Engineer: The target is an SprT-like domain-containing protein from Gammaproteobacteria.

Its sequence is: MKLNDFEVLVSKPVYEKLVVEYGFLKQWRIDFDHAKKRAGMCQLEGKKISLSRHHISQNSVEMVTDTLLHEYAHAIAFELYQERGHGIVWQKIALTIGAKPKATGRFNLPDAPWALVHQCPKSKNIELLAYRYRRNKKITQFFLIGKPETKGELQYLSRDEYEAHLFLKSQTS

The starting minibinder is: QALILTKEERKNMSDEQIISLLKNAAYDEEDEDDEDVPYAILIVGDYVIDVIVDEDGNIIKLLSDIFEDKKGNIIY

Computed backbone of the complex, before any changes:
């Protein structure tokens, strides 16, 4: 959608709907940022919701509306229950106000294709650190903070290779 | 270089406090190639964050404007 249409098509309708039941939302503000992959963010201490200009420009009114409702669900969960994150309180509020109760802000995302792992040089044991959408080409220069000996011990496997490793280990141990 | 989060500050903060500070930190892709400091991975709760540290272990730069969990989901 066009950024200039955001207030009329998204922000004002959502706010007017929610403020009737959640009057404390009058203290919250909406701002814009230049995040390329993050759709939105809720800054609880500052009572600020920040939305990506890229997300707004690249997505439909419906998708941008869902992003804003997602962030308002965080604001409501915090104001009423002092709850943070995407737990059951957030999920119930999201359903109530019409947001999707998922922790992620991307719809129809594939599983992340890469496994970032640490391999112990002595035992050869592989530990999963995270699944990732991108590999860092400089991964051999990385170390775990607090464990400088891990420099050069980190690598990416494909998700399929890592999950095959887990399957074989479970059968042979 | 502006410090984002010192090693000492990090020791005295909860996971939630660390994440809140890092979410407010500026990200600048343009400086990535000019750095001689070590690349590191910070694991804080369910977040795995690529950073640059100085020689004292202070975080001086984030290498991403997104936070991914251990499953690769993007967290808002």
């Amino acid at each position: 959608m066009k950024l200039n249409d955001f207030e009329v098509l998204v922000s004002k309708p959502v706010y007017e709907k929610l403020v009737v039941e959640y009057g404390f939302l009058k203290q919250w503000r909406i701002d814009f940022d230049h995040a390329k992959k993050r759709a939105g963010m809720c800054q609880l201490e500052g009572k600020k919701i920040s939305l990506s200009r890229h997300h707004i420009s690249q997505n439909s009114v419906e998708m941008v509306t869902d992003t804003l409702l997602h962030e308002y669900a965080h604001a409501i969960a915090f104001e009423l229950y002092q709850e943070r994150g995407h737990g059951i309180v957030w999920q119930k509020i999201a359903l109530t106000i019409g947001a999707k109760p998922k922790a992620t802000g991307r719809f129809n995302l594939p599983d992340a294709p890469w496994a970032l792992v640490h391999q112990c040089p002595k035992s050869k044991n592989i530990e999963l650190l995270a699944y990732r959408y991108r590999r860092n080409k400089k991964i051999t220069q990385f170390f775990l903070i607090g464990k400088p000996e891990t420099k050069g011990e980190l690598q990416y496997l494909s998700r399929d290779e890592y999950e095959a490793h887990l399957f074989l280990k479970s059968q042979t141990s | 270089q502006a410090l984002i989060l010192t090693k000492e500050e990090r020791k005295n903060m909860s996971d939630e406090q660390i994440i809140s500070l890092l979410k407010n930190a500026a990200y600048d892709e343009e400086d990535e190639d000019d750095e001689d400091v070590p690349y590191a991975i910070l694991i804080v709760g369910d977040y795995v964050i690529d950073v640059i540290v100085d020689e004292d272990g202070n975080i001086i730069k984030l290498l991403s404007d997104i936070f991914e969990d251990k499953k690769g989901n993007i967290i808002y």

All structures and binding effects here are computed, not measured.

Say whether A40F is predicted to hurt or help binding.

Analyst: It is predicted to hurt badly. The binder's Ala40, in its first strand, rests against target Phe143 and Ile145. With phenylalanine there, no reliable complex emerges, which suggests too little room for a ring.

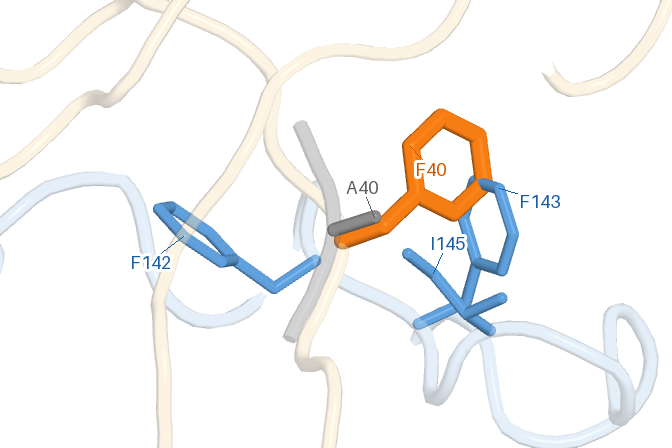
A40F on the earlier pose near target Phe142, Phe143 and Ile145, with the old side chain gray, the new one orange and target residues blue. Each close-up shows one of several predicted models, with close polar atoms joined by dashes; the text goes by what most predictions agree on, which may be fewer bonds.

Engineer: How does predicted binding shift, if at all, with A40M?

Analyst: It shifts sharply downward, again without a trustworthy placement. Methionine is flexible and hydrophobic, but apparently still too long for the space beside target Phe143 and Ile145.

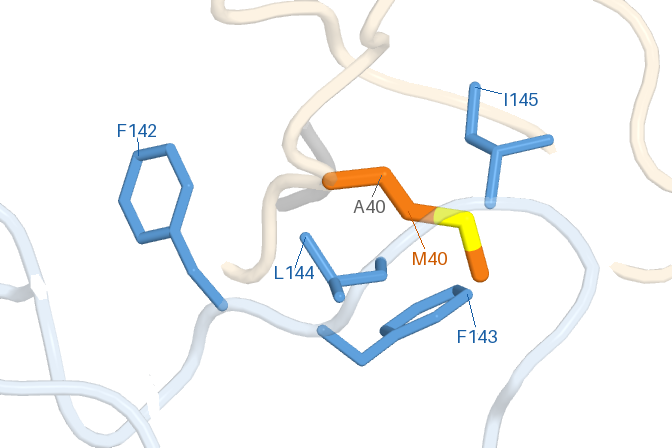
A40M on the earlier pose, beside target Phe142, Phe143, Leu144 and Ile145.

Engineer: Does D50T give better predicted affinity than the baseline?

Analyst: No, poorer, and the pose becomes uncertain. The binder's Asp50, in the second strand, forms a salt bridge with target Arg132 and contacts Phe142. Neutral threonine cannot pair charges, a plausible cause.

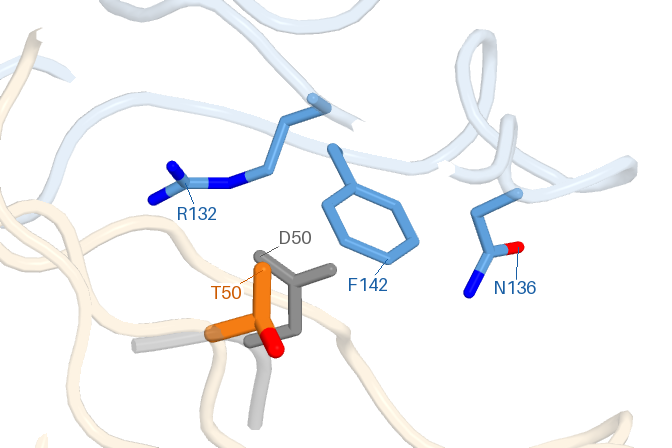
D50T near target Arg132, Asn136 and Phe142.

Engineer: Rate K23L as a modification to binding.

Analyst: Beneficial, by prediction, and it becomes the baseline. Lys23, in the binder's second helix, lies against target Met41; leucine only grazes Met41 and His86. Elsewhere, binder Lys71 and Ile74 gain backbone hydrogen bonds to target Arg106 and Gly105, while the salt bridge from binder Glu68 to target Arg132 and some contact with Ile145 disappear. Removing the charge may let the binder settle differently.

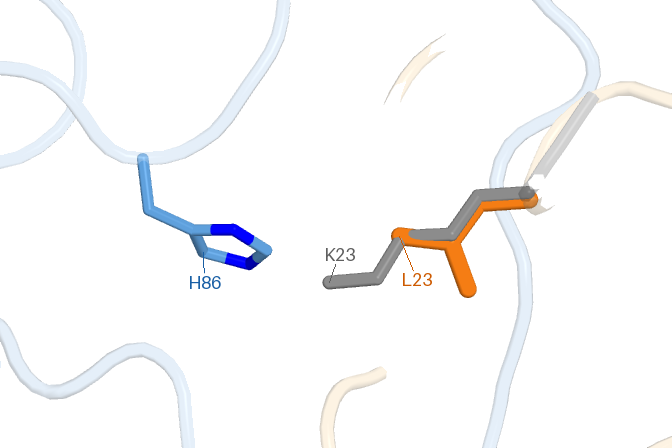
K23L near target His86, with the old binder laid onto the new pose.

Engineer: Is G57E expected to hurt or help?

Analyst: The prediction says it helps, so it joins the baseline. Gly57, in the binder's third strand, has no lasting target contact. Glutamate lies along target Phe143 and Ile145 and hydrogen-bonds to the backbone of Gly146. Its carbon stem and polar tip both seem useful.

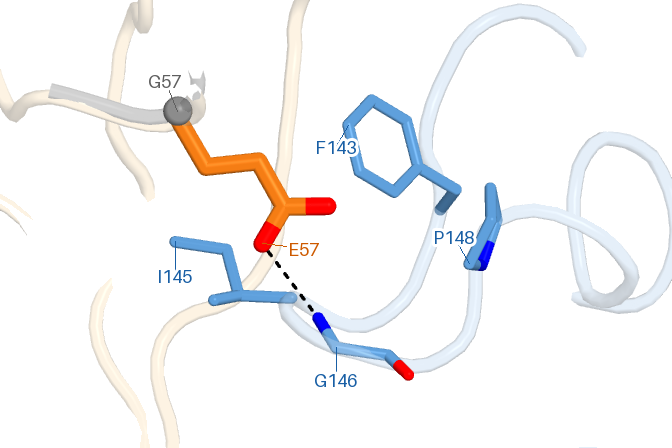
G57E near target Phe143, Ile145, Gly146 and Pro148, with the old binder laid onto the new pose.

Engineer: Which way does modelled binding move with L23Y?

Analyst: It hardly moves. In the current baseline, binder Leu23 contacts target His86 and Ala103; tyrosine keeps only His86. Either uncharged side chain appears acceptable, and leucine stays.

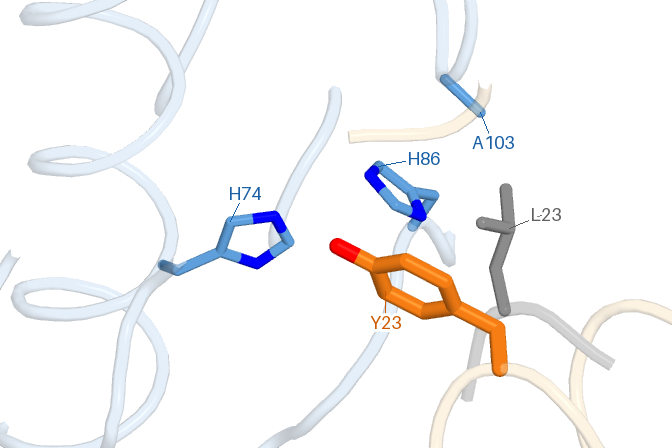
L23Y near target His74, His86 and Ala103.

Engineer: Does I59M beat the baseline on predicted affinity?

Analyst: No, it is far poorer, with no dependable binding arrangement. The binder's Ile59 has no steady target contact by now, so contacts don't explain this. Its branched side chain may support the third strand.

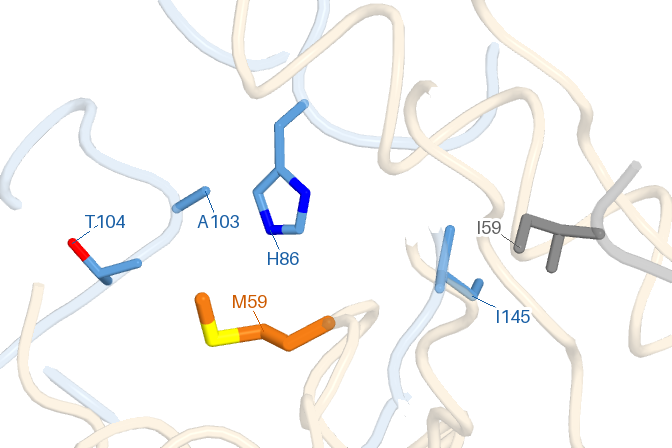
I59M on the earlier pose, with target His86, Ala103, Thr104 and Ile145.

Engineer: How would you rate R10F?

Analyst: Harmful, most likely, according to the prediction. Arg10, in the binder's first helix, just brushes target Ile145, and phenylalanine finds no lasting partner. So small a contact loss hardly explains the decline.

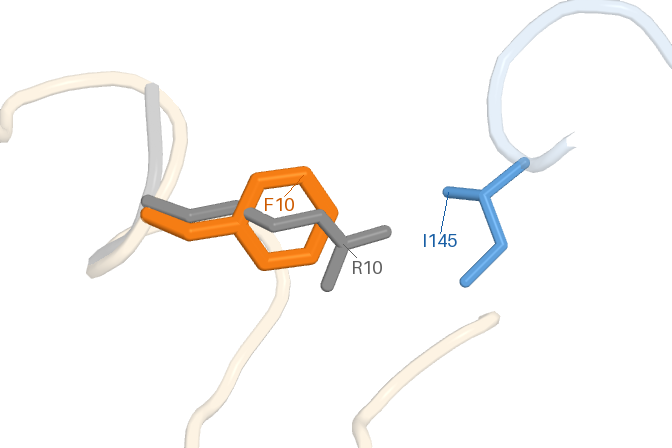
R10F near target Ile145, with the old binder laid onto the new pose.

Engineer: Say whether L63F should hurt or help.

Analyst: It is predicted to hurt. The binder's loop residue Leu63 lightly touches target Phe142, whereas phenylalanine skims Asn136 instead. A new backbone hydrogen bond from binder Glu35 to target Lys138 doesn't compensate. The ring may fit poorly beside Phe142.

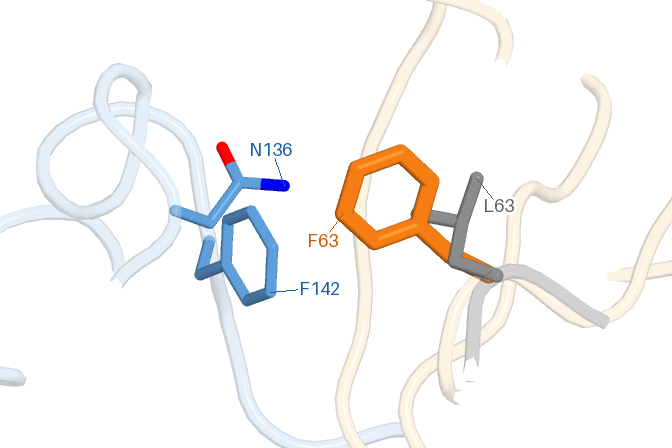
L63F near target Asn136 and Phe142.

Engineer: Can you tell me how binding shifts with N24T?

Analyst: It doesn't shift appreciably in the prediction. Asn24, in the binder's second helix, sits against target Gly85. Threonine gives up that contact, which therefore seems dispensable. The baseline keeps asparagine.

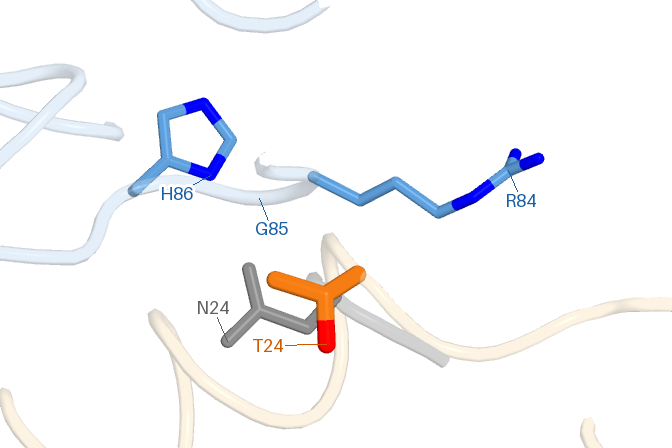
N24T near target Arg84, Gly85 and His86.

Engineer: Does N24L give better computed affinity?

Analyst: No, much poorer, and the binder can no longer be placed with confidence. Since threonine is tolerated, losing contact with target Gly85 is an unlikely cause. This spot may prefer a small polar side chain.

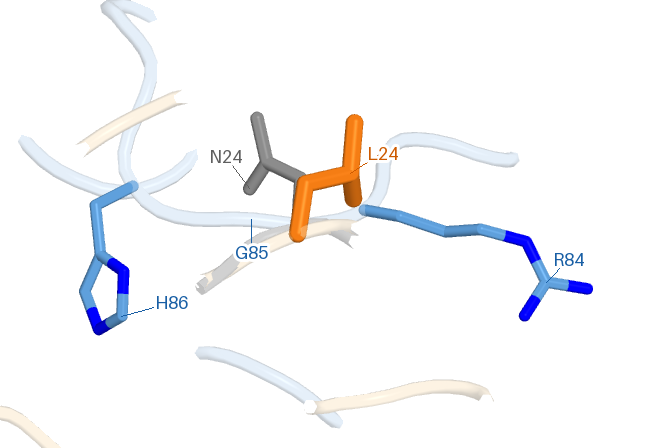
N24L near target Arg84, Gly85 and His86.

Engineer: Rate the pair A26G/A40G.

Analyst: Beneficial, as modelled, and both replacements enter the baseline. Binder loop position 26 has no steady target contact before or after. Gly40 only grazes target Phe142, Phe143 and Ile145, while binder Val51 and Val53 gain contact with Ile145. Removing a methyl group may let the strands nestle closer, though neither replacement can be credited alone.

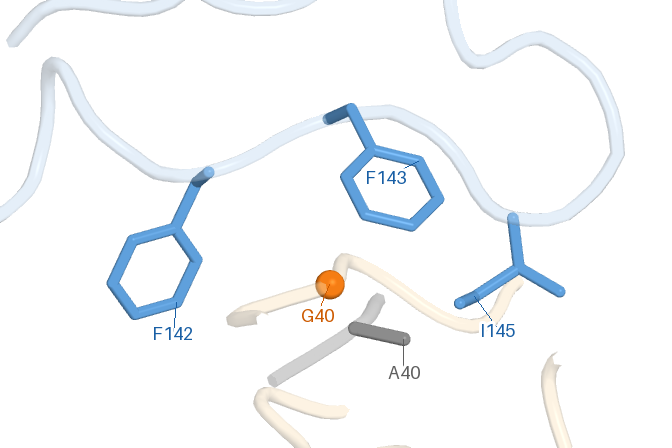
A40G near target Phe142, Phe143 and Ile145.

Engineer: Does D50Y/I74T hurt or help?

Analyst: It hurts greatly in the prediction. Binder Tyr50 hydrogen-bonds to target Arg132 and Tyr156 and still contacts Phe142, but the salt bridge is gone. Ile74, in the binder's fourth strand, contacts target Lys37, Phe107 and Leu109 and pairs backbones with Gly105; threonine keeps only Lys37. Either the lost charge or the lost hydrophobic contact could be responsible.

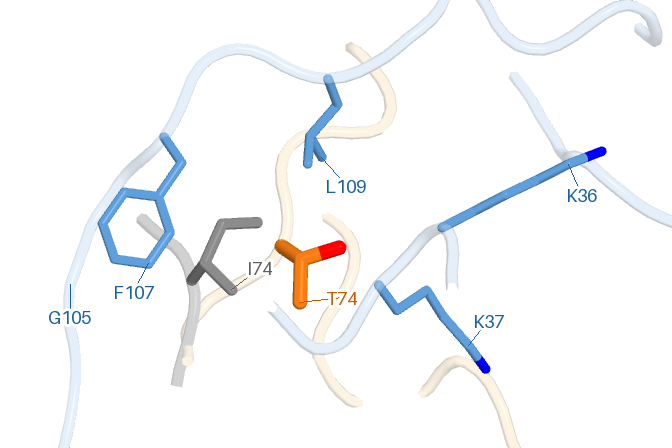
I74T near target Lys37, Gly105, Phe107 and Leu109.

Engineer: What shift, if any, comes with L63I?

Analyst: Essentially none is predicted, so leucine stays. Binder Leu63 skims target Asn136 and Phe142, while isoleucine sits more firmly on Phe142. Aliphatic side chains of this size seem interchangeable here.

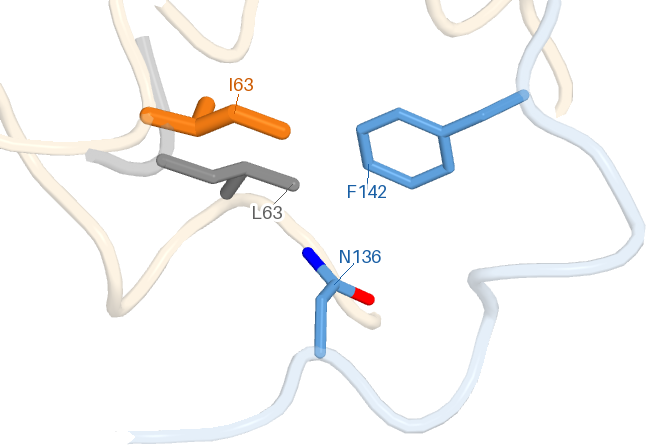
L63I near target Asn136 and Phe142.

Engineer: Does Y76F improve on the baseline's affinity?

Analyst: No, predicted affinity is about equal, and tyrosine remains. The binder's terminal Tyr76 hydrogen-bonds to target Asp66 and His70. Phenylalanine loses those side-chain bonds but keeps the backbone ones and the contacts with Thr67, His70, Thr104 and Phe107, adding Ala39. The ring appears to matter more than the hydroxyl.

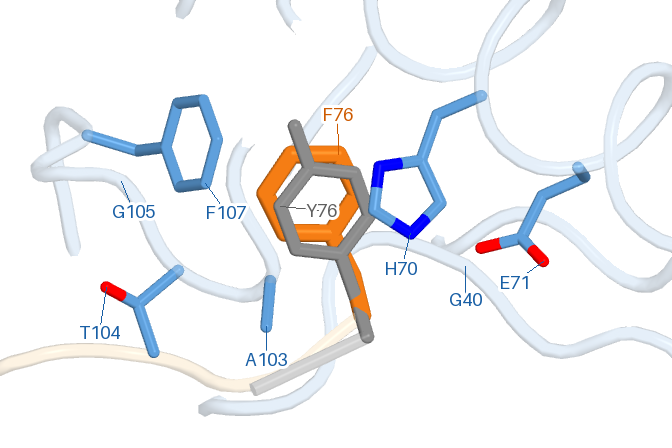
Y76F near target His70, Ala103, Thr104 and Phe107.

Engineer: Rate I43M/I74W as a modification.

Analyst: Neutral, most likely, as computed, so neither is kept. In the binder's first strand, Ile43 brushes target Leu129 and Leu144, while methionine leans properly on Leu129. Binder Trp74 trades isoleucine's firm contacts and backbone pairing for glancing ones around target Gly105 and Leu109. A gain and a loss may cancel, but this candidate cannot separate them.

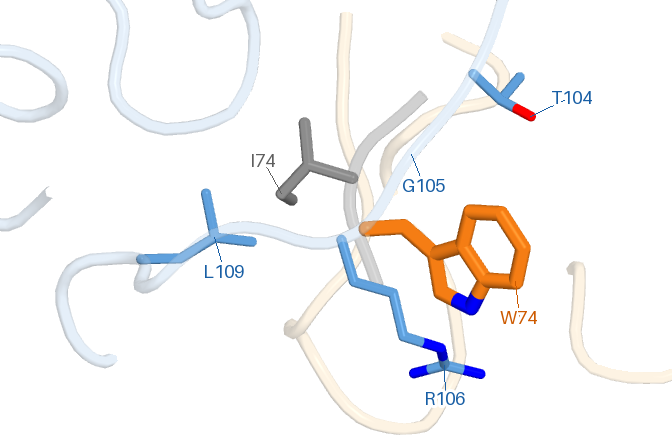
I74W near target Thr104, Gly105, Arg106 and Leu109, with the old binder laid onto the new pose.

Engineer: Say whether I49F hurts or helps.

Analyst: It is predicted to help and becomes the baseline. Position 49, in the binder's second strand, only grazes target Arg132 with either side chain. Binder Glu30 gains a hydrogen bond to target Asn136, while binder Val48 loses contact with target Leu129. The contacts offer no clear explanation, so the effect may be indirect.

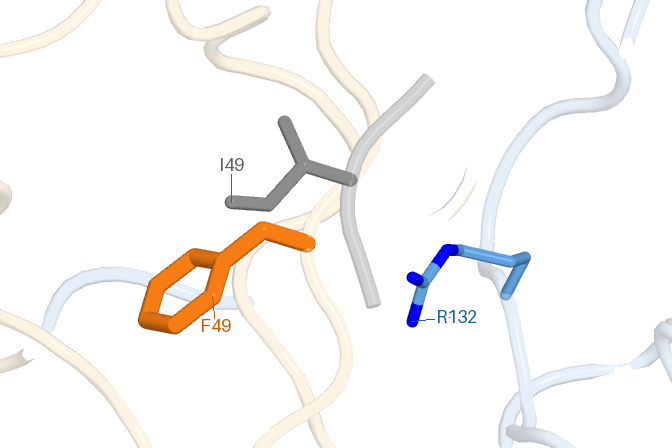
I49F near target Arg132.

Engineer: How does binding shift with Y39N?

Analyst: Downward, in the prediction. Tyr39, in the binder's first strand, hydrogen-bonds to target Lys138 and lies against Lys138, Gln141 and Phe142. Asparagine retains only the backbone pairing with Phe143. The pose moves, and binder Glu30 loses its bond to target Asn136. The large ring probably steadies this edge of the interface.

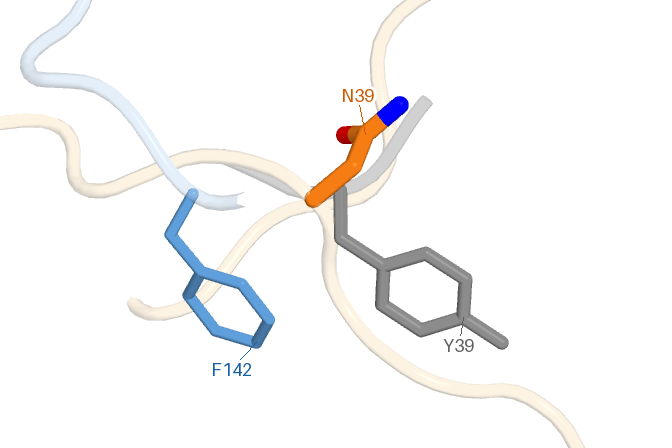
Y39N near target Phe142, with the old binder laid onto the new pose.

Engineer: Which design comes out best overall?

Analyst: The one carrying K23L/A26G/A40G/I49F/G57E. It has a confidently modelled interface and is predicted to bind far better than the start.

Its sequence is: QALILTKEERKNMSDEQIISLLLNAGYDEEDEDDEDVPYGILIVGDYVFDVIVDEDENIIKLLSDIFEDKKGNIIY

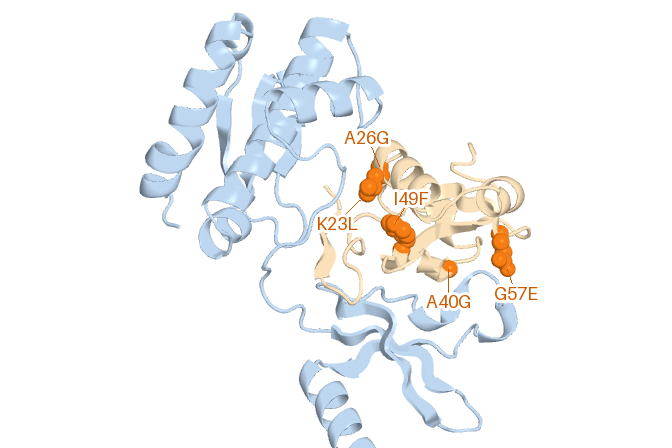
The final complex, with the target pale blue, the binder pale orange and side chains that differ from the start as orange spheres.

Engineer: What does this target want from a binder?

Analyst: The predictions favor a strand that pairs backbones with target Phe143 and Ile145, through binder Tyr39 and Ile41. They favor a large aromatic side chain at binder position 39 and a tiny one at 40, with Leu42, Val51 and Val53 covering target Ile145. Binder Asp50 supplies a negative charge for target Arg132, and Glu57 reaches the backbone of target Gly146.

At a second patch, the favored design sets binder Ile74 against target Phe107 and Leu109, and an aromatic ring at 76 against target His70, Thr104 and Phe107. An uncharged residue at binder position 23 and phenylalanine at 49 are also favored, for less certain reasons.

On the binder, the predictions argue against bulk at 40, losing the acid at 50, asparagine at 39, phenylalanine at 10 or 63, leucine at 24 and methionine at 59, even where the replaced residue hardly meets the target.